Designing an antibody Fv against a DUF493 domain protein

The binder covers a surface of helices, strands and loops, including the C-terminal tail, on a DUF493 domain-containing protein from Bacteroidota. All structures and binding effects here come from computation, not measurement.

Target: MEQEEEKDFYDRLRKELAESTSWPSDYLFKFIVATDDNKIQTIHKIFDNSGAVIESRQSRKGKYTSISVTIHLADPDAVIEYYKQVSRIEGVISL

Starting binder: VH: EVQLVQSGAEVKKPGASVKVSCKASGYIFLLSTVSWVRQAPGQRLEWMGYISAINGITKYNEKFTGRVTITRDTSASTAYMELSSLRSEDTAVYYCARQFNNEDSSTATIFDYWGQGTLVTVSS VL: DIQMTQSPSSLSASVGDRVTITCRASQDIGDGLNWYQQKPGKAPKLLLYYATNLQSGVPSRFSGSGSGTDYTLTISSLQPEDFATYFCQQSTFVTATFGGGTKVEIK

Numbering is sequential along each chain. Binder residues are marked VH or VL, and unmarked residues are the target's. Each candidate is built on and compared with the parent, the best design so far.

Q: VH Leu31 rests against Leu13 and Tyr83, while VH Ser105 grazes Lys30. Is VH p.Leu31Trp + VH p.Ser105Thr predicted to disrupt association with the target?

A: Yes, severely, and no reliable binding arrangement emerges. Tryptophan may be too bulky for the leucine's place, though either edit could be responsible.

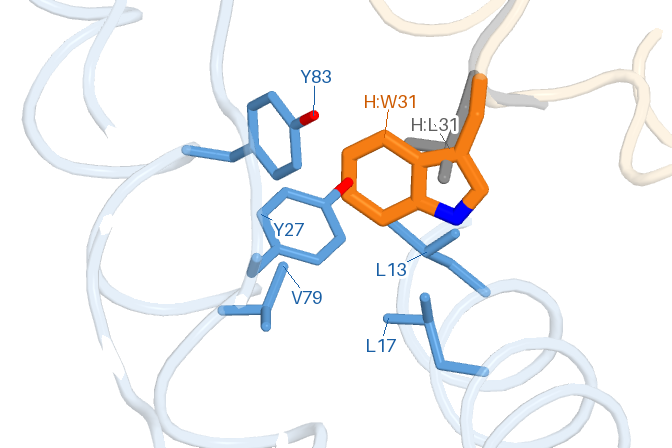
VH p.Leu31Trp is laid onto the parent's pose near Leu13 and Tyr83, with the old side chain gray, the new one orange and target residues blue. Throughout, dashed lines are the polar contacts of just the one model drawn; only those that persist from model to model count as bonds in the text.

Q: VH Ser52 hydrogen-bonds to the backbone of Ser94. Is VH p.Ser52Phe a help, a hindrance, or neither?

A: A major hindrance to predicted binding, leaving no dependable model of the complex. Phenylalanine lacks the bonding hydroxyl and probably crowds the target's tail.

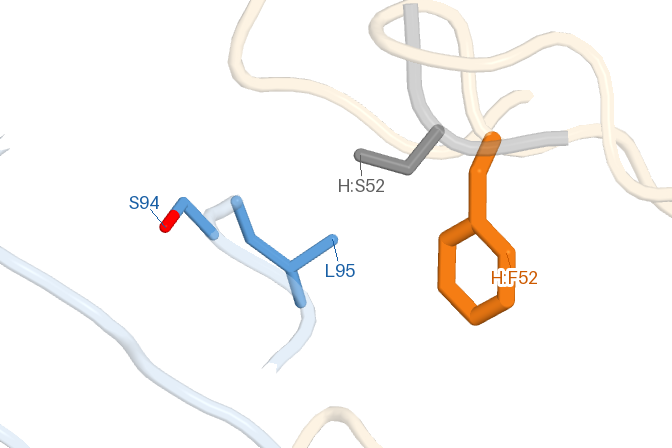
VH p.Ser52Phe is shown with Ser94 and Leu95.

Q: VH Phe29 only brushes Glu16. Is the VH p.Phe29Ser candidate expected to bind more tightly than the parent?

A: No, far less tightly, and its placement is uncertain. So faint a contact cannot explain this. The ring may instead support CDR-H1 from within, as it often does in antibodies.

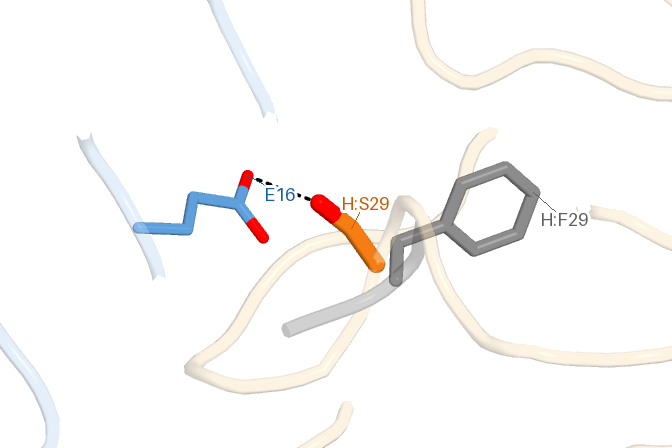
VH p.Phe29Ser is shown with Glu16.

Q: VH Ser106 lightly touches Lys30 and Arg57, and VL Asp31 has no lasting target contact. Does VH p.Ser106Asp + VL p.Asp31Trp enhance predicted affinity?

A: Yes, and this becomes the parent. VH Asp106 lies against Arg57 and forms a salt bridge with it, while VL Trp31 still makes no lasting contact. Charge pairing is the likeliest reason, although neither edit is tested alone.

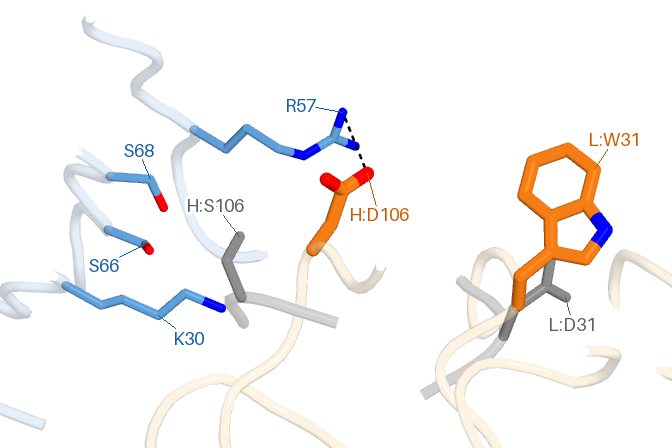
VH p.Ser106Asp + VL p.Asp31Trp is shown with Lys30, Arg57 and Ser66.

Q: The backbone of VH Ser105 hydrogen-bonds to Lys30. VL Phe93 nestles among Ile32, Arg57 to Ser59, and Tyr64 to Ser66. Verdict on VH p.Ser105Leu + VL p.Phe93Tyr?

A: Highly detrimental in the prediction, with no trustworthy pose. Leucine could distort CDR-H3, or tyrosine's hydroxyl could fit poorly in the ring's niche.

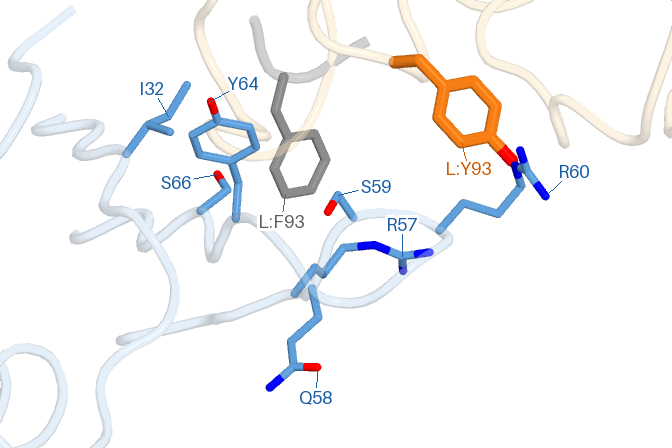
VL p.Phe93Tyr is laid onto the parent's pose near Ile32, Arg57 and Tyr64.

Q: VH Asn101 skims Leu28, Lys30 and Leu95, and VL Phe93 occupies the same niche. Does VH p.Asn101Thr + VL p.Phe93Tyr do anything to modelled binding?

A: Yes, it weakens it greatly, and the complex cannot be placed reliably. The recurring tyrosine is a suspect, but branched threonine might also reshape CDR-H3.

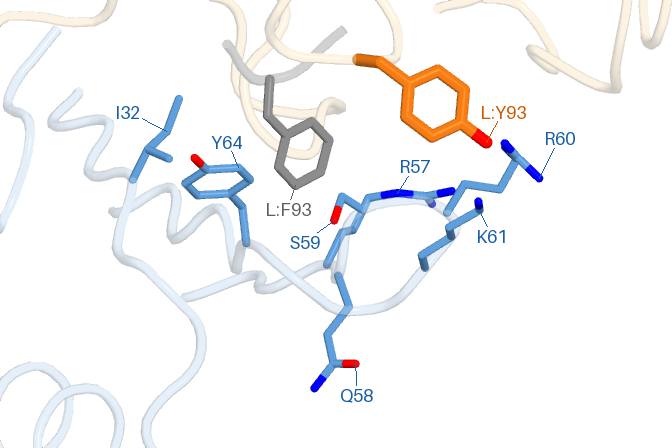
VL p.Phe93Tyr is overlaid on the parent's pose beside Ile32, Gln58 and Tyr64.

Q: VL Thr92 has no persistent contact with the target. Does VL p.Thr92Asp disrupt predicted association?

A: No, association is promoted, and the edit is carried forward. VL Asp92 forms a salt bridge with Arg60, and VH Ser105 gains a hydrogen bond to Lys30, though some packing elsewhere is lost. Giving an idle position a charged partner probably explains the gain.

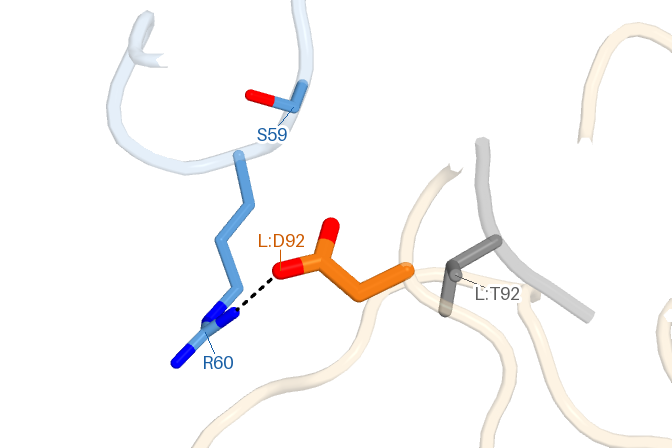
VL p.Thr92Asp is shown with Ser59 and Arg60.

Q: VH Leu30 lies against Phe9, Arg12 and Leu13, and VH Thr33 hydrogen-bonds to the Ser94 backbone. Would VH p.Leu30Ile + VH p.Thr33Asp help, hinder, or do neither?

A: It is predicted to hinder binding badly, yielding no credible pose. Isoleucine's branching may fit the helix poorly, or aspartate may be repelled by the terminal carboxylate of Leu95.

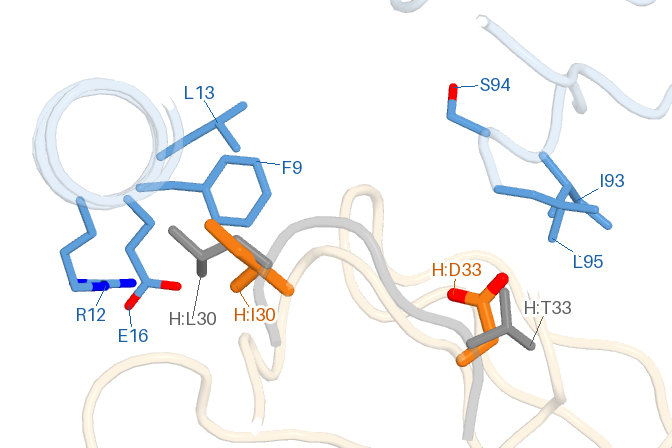
VH p.Leu30Ile + VH p.Thr33Asp is shown with Phe9, Leu13, Ser94 and Leu95.

Q: VH Ser105 now makes hydrogen bonds to Lys30, and VL Phe93 keeps its contacts from Ile32 to Ser66. Should VH p.Ser105Glu + VL p.Phe93Tyr bind more tightly than the parent?

A: No, less tightly by prediction. VH Glu105 merely grazes Lys30 and Arg57, VL Tyr93 loses Arg57 and Thr65, and the salt bridges to Arg57 and Arg60 disappear. Nearby positive charge apparently does not guarantee an acid a partner, though the edits' effects cannot be separated.

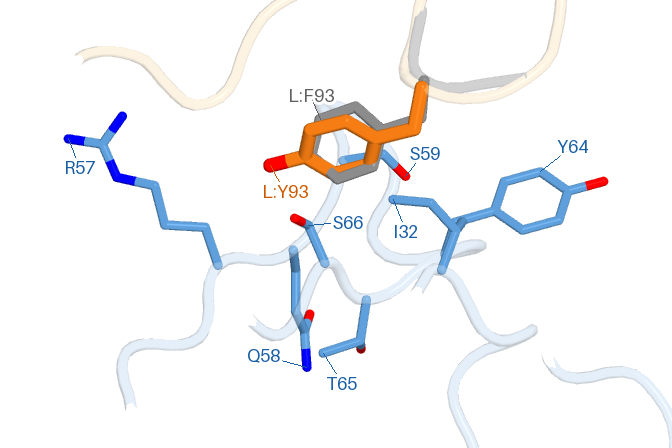
VL p.Phe93Tyr is shown with Ile32, Arg57, Tyr64 and Thr65.

Q: VH Ile57 leans on Gly91, while VH Glu103 brushes Leu28 and Lys30. Does VH p.Ile57Asn + VH p.Glu103Pro show enhanced computed affinity?

A: Yes, enhanced, making it the new parent. VH Asn57 keeps Gly91, adds Val92 and hydrogen-bonds to the Val92 backbone. VH Pro103 retains the same faint contacts. An amide suits exposed backbone, and proline may stiffen CDR-H3, so either could contribute.

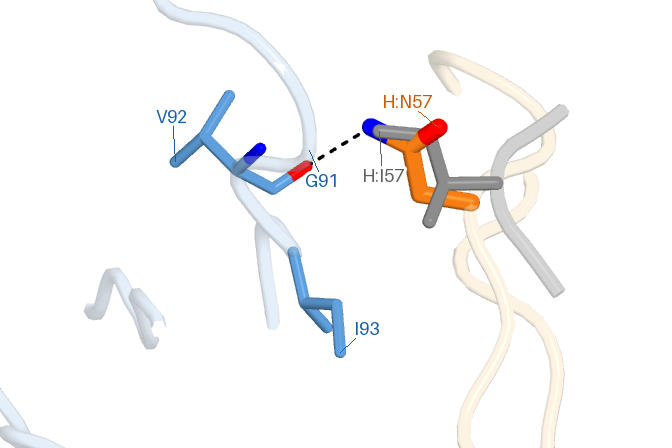
VH p.Ile57Asn is shown with Gly91, Val92 and Ile93.

Q: In this parent, VH Leu30 contacts Phe9 and Leu13. VL Phe93 contacts Ile32, Gln58, Ser59 and Tyr64 to Ser66. Verdict on VH p.Leu30Lys + VL p.Phe93Tyr?

A: Detrimental to predicted binding. VH Lys30 keeps both contacts and adds a salt bridge to Glu16, but VL Tyr93 loses Tyr64 and Thr65. The poorer ring packing may outweigh anything the bridge offers.

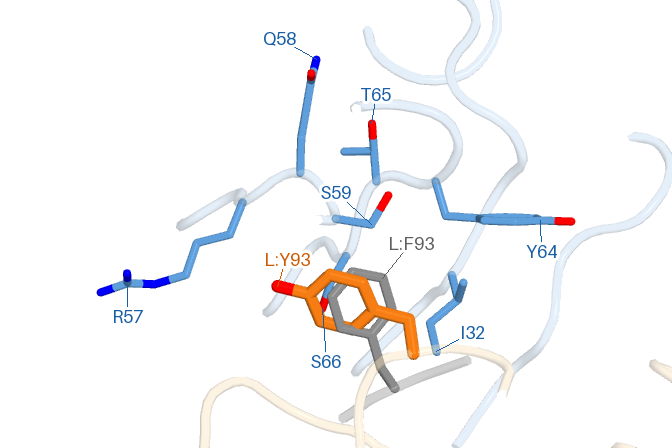
VL p.Phe93Tyr is shown with Ile32, Tyr64 and Thr65.

Q: VH Asn55 hydrogen-bonds to the Val92 backbone, and VL Phe93 sits as before. Does VH p.Asn55Gly + VL p.Phe93Tyr affect predicted binding at all?

A: Yes, it weakens it sharply. VH Gly55 makes no stable contact, and VH Tyr50 lets go of Ile93. VL Tyr93 bonds to the Gln58 backbone but loses Thr65. A looser hold on the tail plausibly contributes.

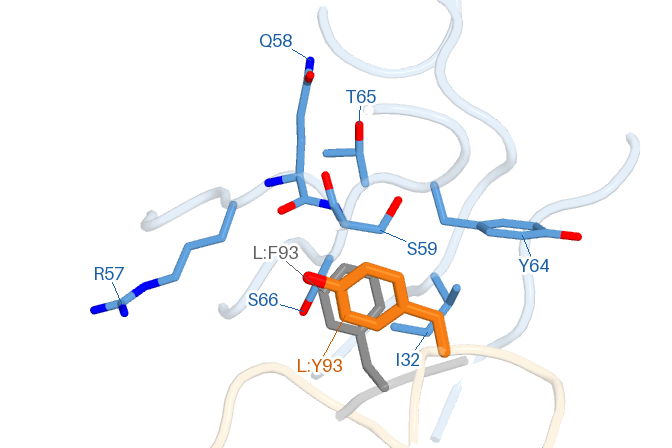
VL p.Phe93Tyr is shown with Gln58, Tyr64 and Thr65.

Q: VL Phe93 still touches Ile32, Gln58, Ser59 and Tyr64 to Ser66. Does VL p.Phe93Tyr alone disrupt modelled association?

A: Yes, association is weakened. Tyrosine picks up Arg57 but gives up Tyr64 and Thr65, suggesting that the hydroxyl shifts the ring from its best fit. This edit may therefore account for part of the losses in the earlier pairs containing it.

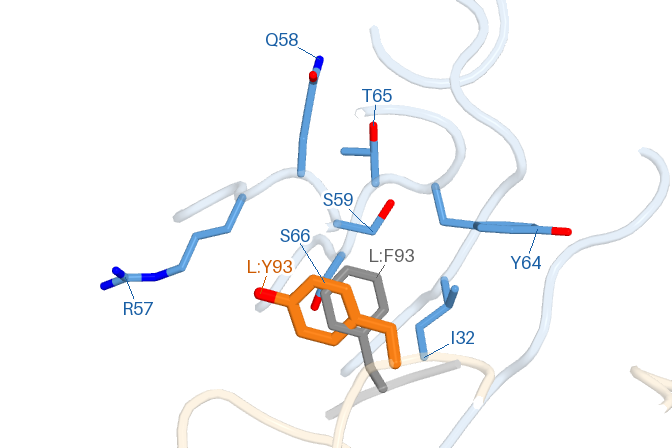
VL p.Phe93Tyr is shown with Arg57, Tyr64 and Thr65.

Q: VH Ala108 rests on Leu95, and VL Phe93 fills its usual niche. Is VH p.Ala108Ile + VL p.Phe93Tyr a help, a hindrance, or neither?

A: A large predicted hindrance. VH Ile108 keeps Leu95 and reaches Ile32, while VL Tyr93 loses Ile32 and Tyr64. The drop exceeds that of tyrosine alone, perhaps because the two larger side chains compete for space.

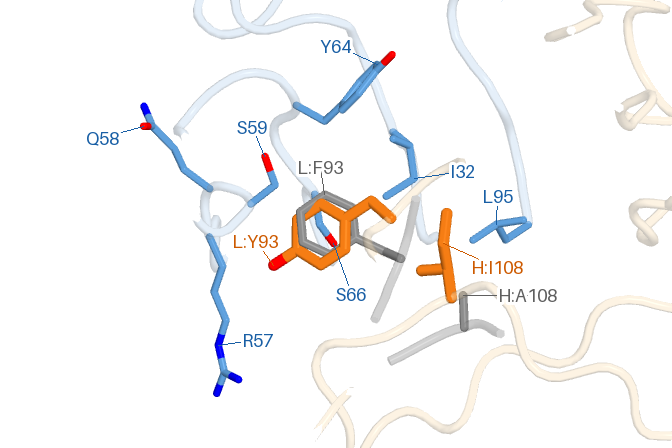
VH p.Ala108Ile + VL p.Phe93Tyr is shown with Ile32, Tyr64 and Leu95.

Q: VH Thr109 has no regular target contact, whereas VL Phe93 has its familiar ones. Is VH p.Thr109Gly + VL p.Phe93Tyr expected to bind more tightly than the parent?

A: No, much less tightly. VH Gly109 also stays off the target, and VL Tyr93 touches only Arg57, Ser59 and Ser66. Glycine may loosen CDR-H3, compounding the tyrosine's cost.

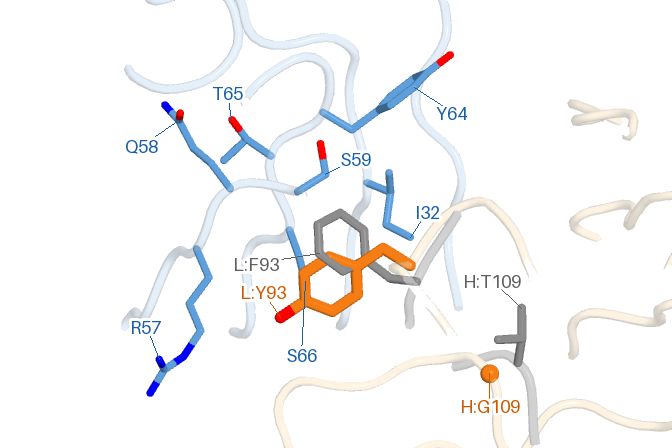
VH p.Thr109Gly + VL p.Phe93Tyr is shown with Arg57, Ser59 and Ser66.

The best design carries VH p.Ile57Asn + VH p.Glu103Pro + VH p.Ser106Asp + VL p.Asp31Trp + VL p.Thr92Asp. It is predicted to bind far better than the start, with a confidently modelled interface.

Final binder: VH: EVQLVQSGAEVKKPGASVKVSCKASGYIFLLSTVSWVRQAPGQRLEWMGYISAINGNTKYNEKFTGRVTITRDTSASTAYMELSSLRSEDTAVYYCARQFNNPDSDTATIFDYWGQGTLVTVSS VL: DIQMTQSPSSLSASVGDRVTITCRASQDIGWGLNWYQQKPGKAPKLLLYYATNLQSGVPSRFSGSGSGTDYTLTISSLQPEDFATYFCQQSDFVTATFGGGTKVEIK

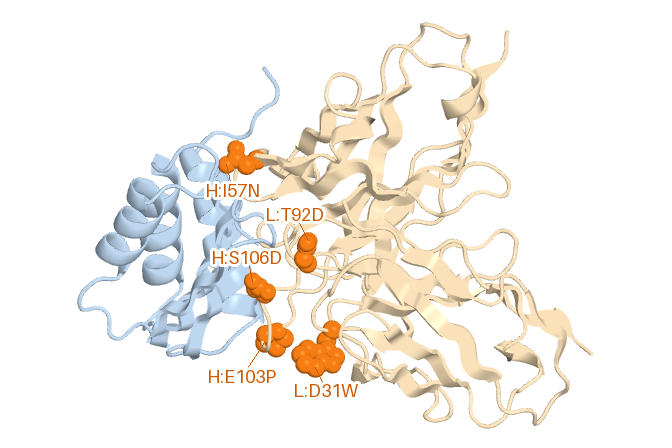
The final complex has the target in pale blue, the binder in pale orange and the changed side chains as orange spheres.

The predictions favor hydrophobic cover for the helical patch of Phe9, Leu13, Leu17 and Tyr83, supplied by VH Leu30, VH Leu31 and VH Ile54. Along the tail, they favor small polar side chains that bond to the Val92 and Ser94 backbones: VH Ser52, VH Asn55 and VH Asn57. The basic residues Arg57 and Arg60 suit aspartates at VH 106 and VL 92, and the niche around Ile32 and Tyr64 prefers phenylalanine to tyrosine at VL 93.

Edits that are disfavored on their own put a bulky ring at VH 52, remove the ring at VH 29, or add a hydroxyl at VL 93. Less certainly, because the evidence comes from pairs, the predictions also argue against enlarging VH 31, VH 105 or VH 108, placing an acid at VH 33, and introducing glycine at VH 55 or VH 109.